The target is an HTH domain-containing protein from Aquimarina.

Target sequence: MNAALKQIRLIKRIDRLIRLKATGSPIEFASKLDISKATLHRTILAMKELDAPIIFDIKSNSYLYLNEVIFKFGFHANTSSDYNLDTKPRYKRKKIKKNIPVPKNETGMF

Starting binder sequence: DAEVKRHIRKGRLPESEAGMSRLRQFLAGLKDKDPKYAELAQAANQMSAKELRKLAKKLRKAGLPAAAMIVKFLLYANFGEAN

Computed backbone of the complex, before any changes:
């Protein structure tokens, strides 16, 4: 199988599980996909370079998309011509804000 | 869980899958003590690995090892950076 096709199919599987909020932790997700943690992290980084807004949610123990996105791959018939090829403004990463929310102290936690 | 608290105090992620799961559950519950833990996690999820490394060090120096561990866990989860 072509290596590029193998990667695209992996990305499709990752995308589906993220949408279902069914990934689990990094180790659990890698196990579900039958890949290494290293391969998972490299693939997630590649998806982020393609503007996938992936974050890890500690509460739900899953990767999530921060905002609605679609992953489309392949050649599509031009019968859905209402698809606009003009670029819409993408979510742009902001610089670190000065006032990062942090607790005042952790007295009594330990 | 004394083992989880020890990892937080030392600033090191557990080596085992079971330990990592217990750590995550502990971190997930911190919002019940102070909602700023959940707000921190949201902010940290939008930061680069370089920014997260600096933030974790700053939080530890400020005496906030649980907050620092949230950041370190997200470094691991989002960027694959371990101990």

All structures and binding outcomes described here were predicted by computation, not measured.

## Mutant 1: I8→A/L74→E

The double substitution I8→A/L74→E ranked far lower than the starting design, the first baseline. Binder I8 had rested against target F110, and binder L74, on helix 5, against target F56 and I58. The mutant could not be placed reliably on the target. Pressing a carboxylate against two hydrophobic side chains was plausibly costly, but the substitutions were not tested separately.

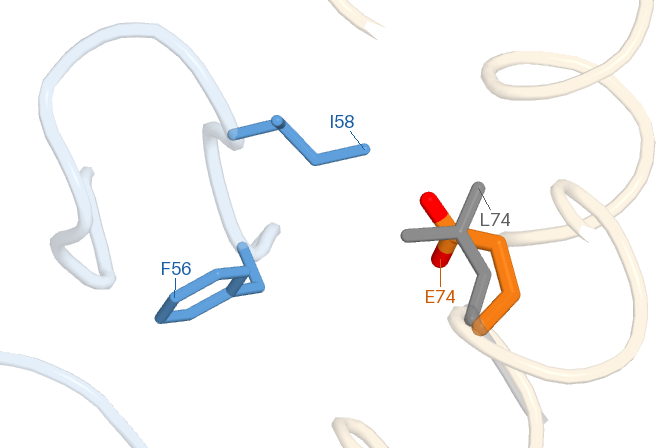
L74→E beside target F56 and I58, with the old side chain gray, the new one orange and target residues blue. These views use one predicted model apiece and draw its polar contacts as dashes; a bond that most other predictions lack is treated as absent in the text.

## Mutant 2: K36→L

K36→L, on binder helix 3, gave a predicted loss. The lysine had lain against target V102 and P103, whereas the leucine met target L5, I8, R9 and F73 in a different binding arrangement. The added hydrophobic surface may have favored a competing site.

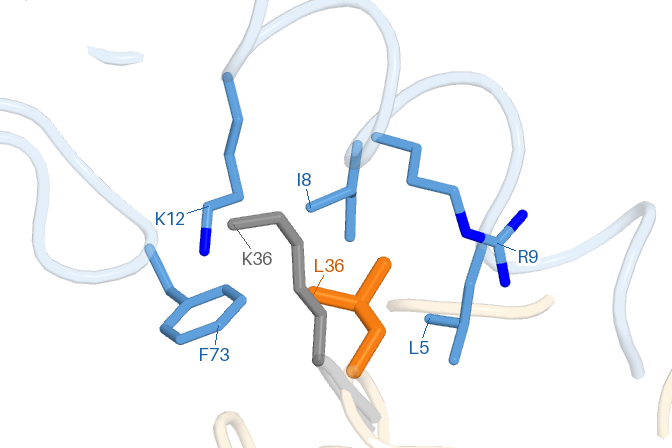
K36→L with target L5, I8, R9, K12 and F73, the old binder overlaid on the new pose.

## Mutant 3: E51→Y/N78→V

Predicted affinity decreased sharply with E51→Y/N78→V. Binder E51 had contacted target I96, while binder N78 had hydrogen-bonded to the backbone of target F56 and, through its own backbone, to target K48. No dependable complex emerged for the mutant. Valine's side chain cannot form hydrogen bonds, although the bulky tyrosine could also have contributed.

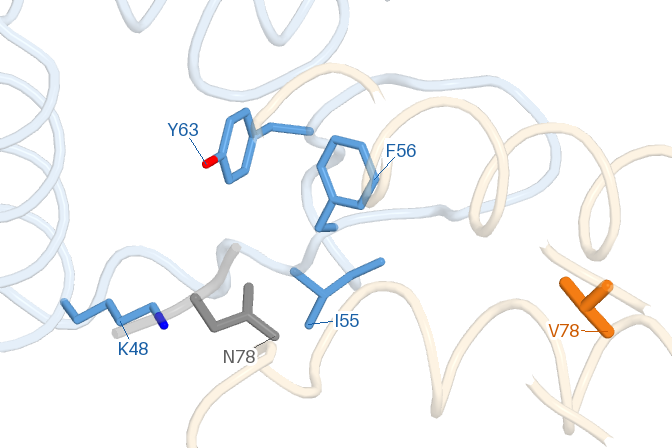
N78→V with target K48, I55, F56 and Y63, the mutant overlaid on the earlier pose.

## Mutant 4: L74→Y

L74→Y produced a large predicted loss. Leucine had fitted against target F56 and I58, but with tyrosine the binder's placement became uncertain. Tyrosine is larger and carries a hydroxyl, so this patch probably preferred a compact, wholly nonpolar partner.

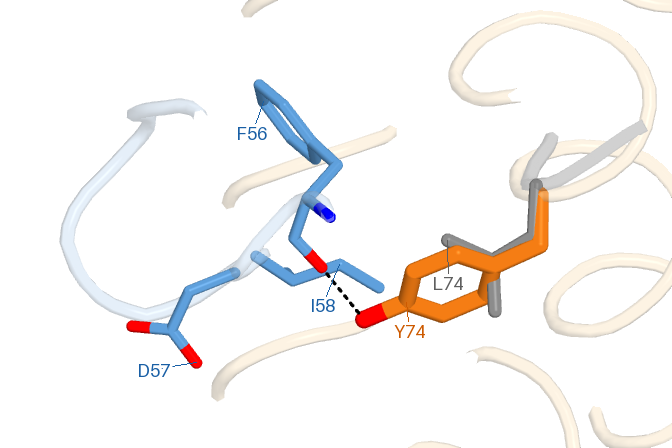
L74→Y beside target F56, D57 and I58.

## Mutant 5: K36→E

The charge reversal K36→E ranked lower than the baseline. Binder residue 36 again left target V102 and P103, now contacting target L5 and R9 and forming a salt bridge with target K12. Since both leucine and glutamate shifted the pose, losing lysine may have mattered more than what replaced it.

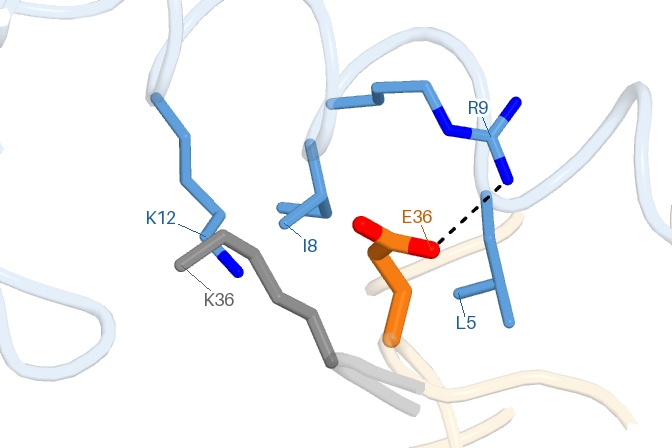
K36→E with target L5, I8, R9 and K12, the old binder overlaid on the new pose.

## Mutant 6: A77→M

The modelled interface improved with A77→M, on binder helix 5. Methionine kept alanine's contact with target F56 and its backbone hydrogen bond to target Y63, and also reached target P26. Binder residues 76 and 77 lost their backbone bonds to target H41, while binder Y76 gained a hydrogen bond to target K37. The long, flexible side chain probably filled space that alanine had left empty. This mutant became the baseline.

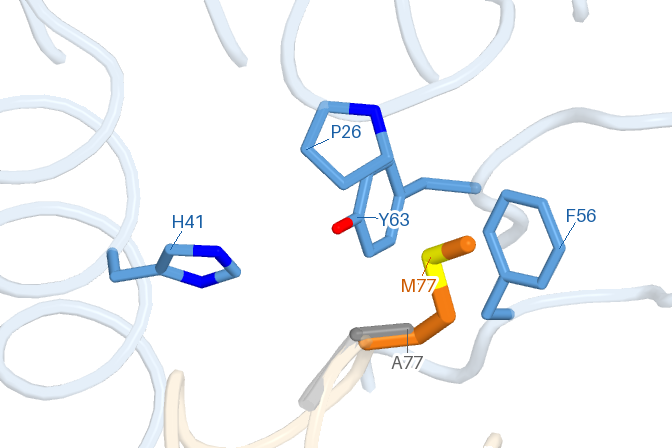
A77→M among target P26, H41, F56 and Y63.

## Mutant 7: S21→E

S21→E, on binder helix 2, brought a predicted gain. Serine had no consistent partner, glutamate only grazed target N61, and binder K33 lost its contact with target M109. These changes did not readily explain the gain. The new baseline carried both E21 and M77.

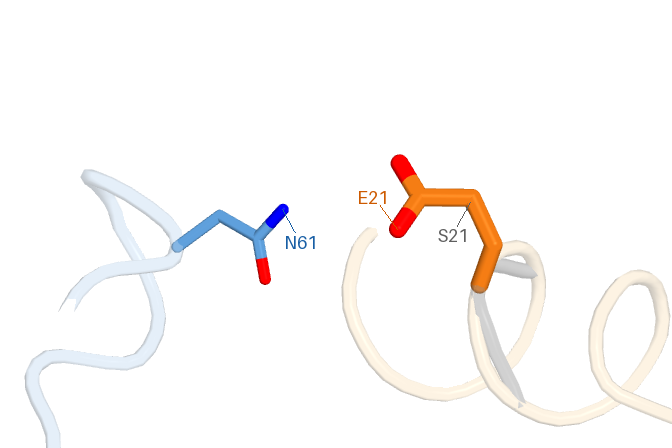
S21→E near target N61.

## Mutant 8: Y76→I

With Y76→I, predicted affinity decreased. The binder's tyrosine had hydrogen-bonded to target K37, whereas isoleucine merely brushed target H41. A shorter side chain without a polar group could not replace that bond, which likely accounted for the loss.

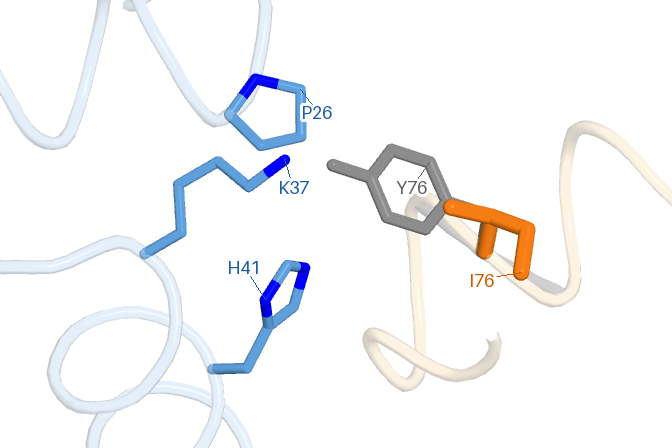
Y76→I beside target P26, K37 and H41.

## Mutant 9: N78→D

N78→D, on binder helix 5, ranked far lower. Aspartate retained the hydrogen bonds to target K48 and the backbone of target F56, so the contacts alone offered no explanation. Asparagine and aspartate have similar shapes, but the neutral amide can donate hydrogen bonds and costs less to remove from water. Either property may have mattered beside the target's strand.

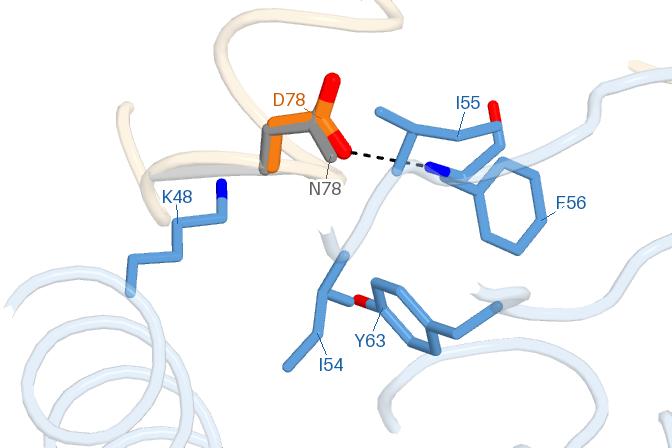
N78→D among target K48, I54, I55, F56 and Y63.

## Mutant 10: Q46→L

The modelled interface deteriorated with Q46→L, on binder helix 3. Glutamine had sat against target L66, but leucine made only glancing contact with target L66 and I96. Binder A28 gained contact with target I58, without offsetting the loss. Glutamine's reach may have counted for more than leucine's hydrophobicity.

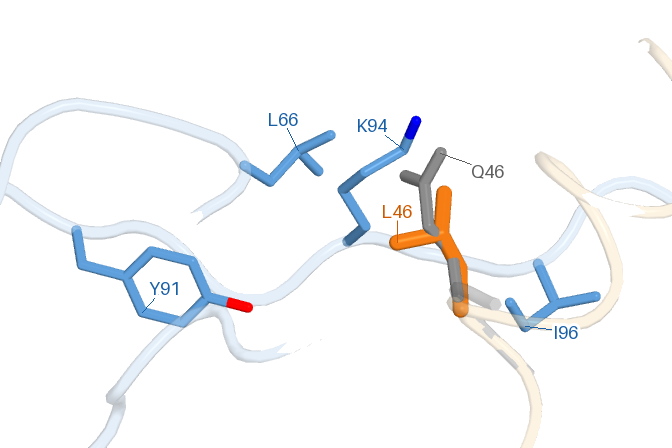
Q46→L near target L66, Y91, K94 and I96.

## Mutant 11: E17→V

A large predicted loss followed E17→V, on binder helix 2. Valine preserved the packing against target I27 but gave up glutamate's salt bridge to target K37. New contacts from binder A28 to target I58 and binder K33 to target M109 did not compensate, suggesting that the charge pair was this position's main contribution.

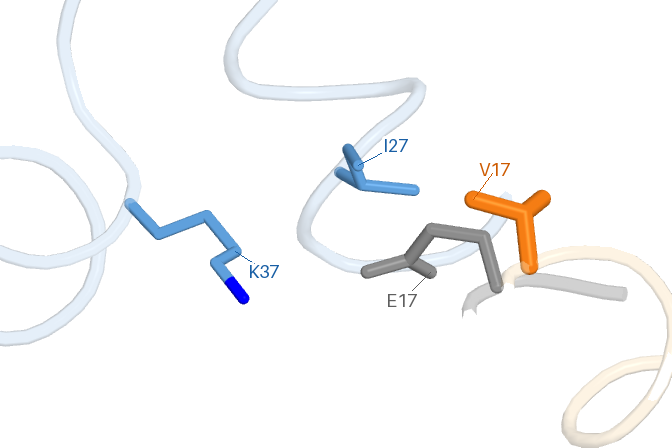
E17→V beside target I27 and K37.

## Mutant 12: K58→G

K58→G ranked lower than the baseline. Neither residue consistently touched the target, and binder K33 and A43 actually gained contacts with target M109 and P101, respectively. The cause was therefore probably indirect: glycine favors backbone flexibility and may have destabilized binder helix 4.

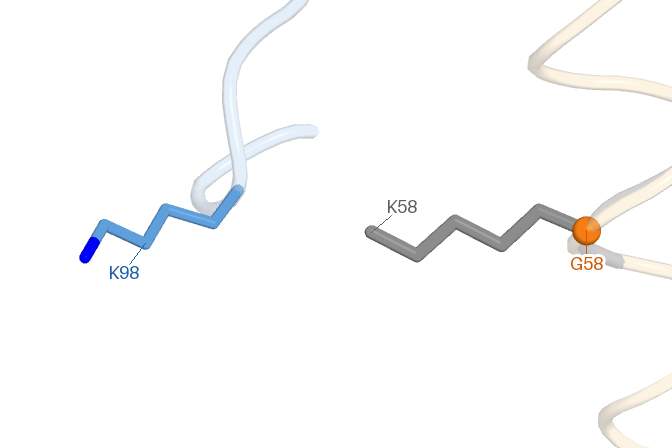
K58→G shown with target K98.

## Mutant 13: M47→W

Predicted affinity decreased with M47→W, in the loop between binder helices 3 and 4. Methionine had leaned on target I96, while tryptophan lay against target K97 and I100 instead. Binder K5 also gained a hydrogen bond to the backbone of target M109. The rigid ring may have suited the target loop around I96 less well than a flexible chain.

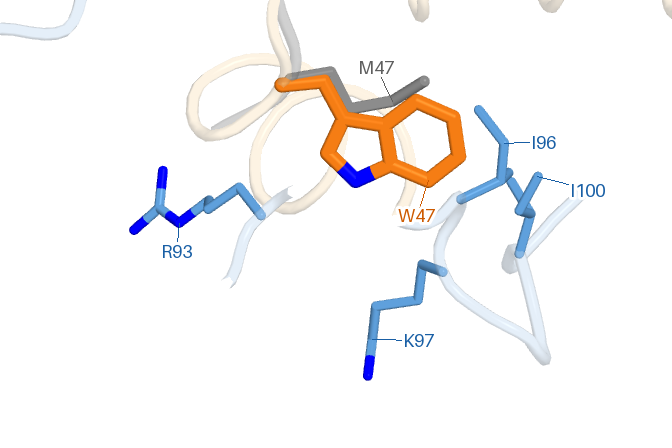
M47→W among target R93, I96, K97 and I100.

## Mutant 14: R24→N/K36→V

The modelled interface deteriorated severely with R24→N/K36→V. Binder R24 had packed against target F56, I58 and N61, hydrogen-bonding to N61 and the backbones of target I58 and K59. In the mutant's altered pose, N24 had no lasting partner, and binder residue 36 had moved from target V102 and P103 to target L5, I8 and R9. Losing arginine's network probably hurt, but substitutions at K36 alone had already been enough to change the pose.

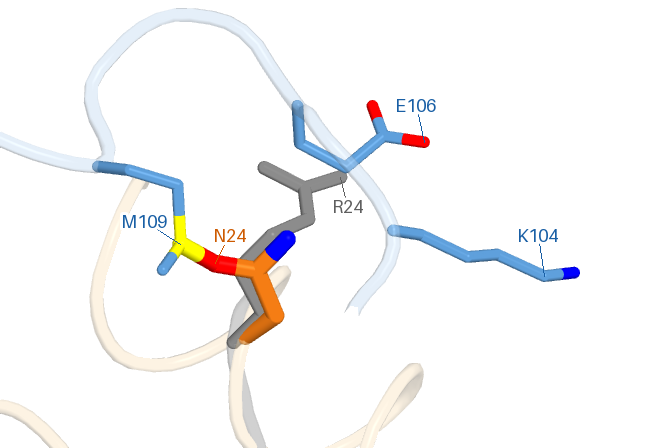
R24→N with target K104, E106 and M109, the old binder overlaid on the new pose.

## Mutant 15: K31→I/L59→H

Predicted affinity increased with K31→I/L59→H. Binder K31 had only skimmed target D57, I58 and K59, whereas isoleucine settled against the latter two. Binder H59 kept leucine's contact with target V102. Elsewhere, binder A28 gained packing against target K59, and binder R24 lost its packing against target I58. Better hydrophobic contact and less repulsion between lysines could explain the gain, though neither substitution was isolated. Both joined the baseline.

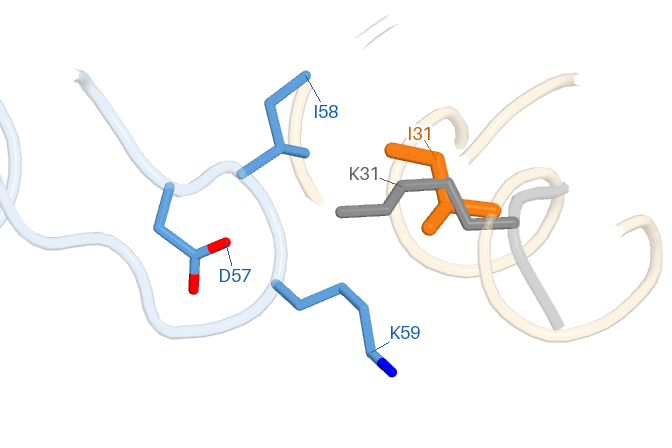
K31→I beside target D57, I58 and K59.

## Mutant 16: I8→W

I8→W, on binder helix 1, left the ranking essentially unchanged. Tryptophan did not maintain isoleucine's contact with target F110. Binder K5 and F26 also lost touch with F110, as did binder L55 with target I100. These contacts therefore seemed dispensable here, and the baseline kept I8.

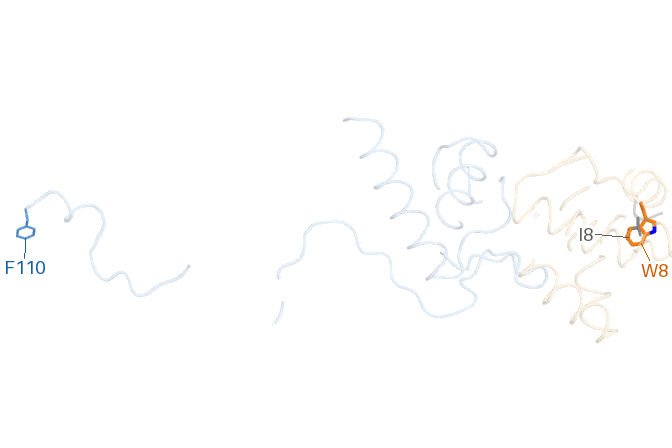
I8→W near target F110.

## The final design and the target's preferences

Mutant 15 was the best overall, carrying S21→E/K31→I/L59→H/A77→M and ranking far higher than the start.

Final binder sequence: DAEVKRHIRKGRLPESEAGMERLRQFLAGLIDKDPKYAELAQAANQMSAKELRKLAKKHRKAGLPAAAMIVKFLLYMNFGEAN

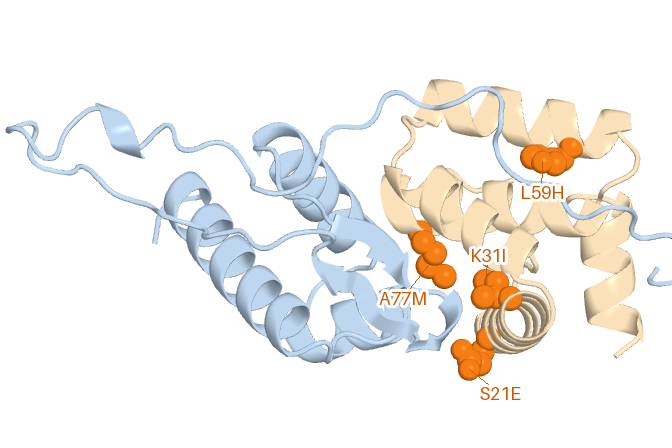
The final complex, with the target pale blue, the binder pale orange and side chains differing from the start as orange spheres.

The predictions favored nonpolar coverage of target F56 and I58, supplied by binder F73, L74 and M77, with the methionine extending to target P26. Around this patch they favored specific polar partners: an acid at binder position 17 and tyrosine at 76 for target K37, and a neutral amide at 78 for the backbone of target F56. Arginine at 24 probably helped by bonding to the same stretch of the target.

Along the target's loops, the preferred binder residues were long and flexible: K36, Q46 and M47. Binder E21 and the I31/H59 pair were also favored, for less certain reasons, while position 8 tolerated losing its contact.

The predictions argued against tyrosine, and probably charge, at binder position 74, an acid at 78, glycine at 58, and replacing K36. Added hydrophobicity was no general remedy: at positions 17 and 76, where it displaced a salt bridge or hydrogen bond, predicted affinity decreased.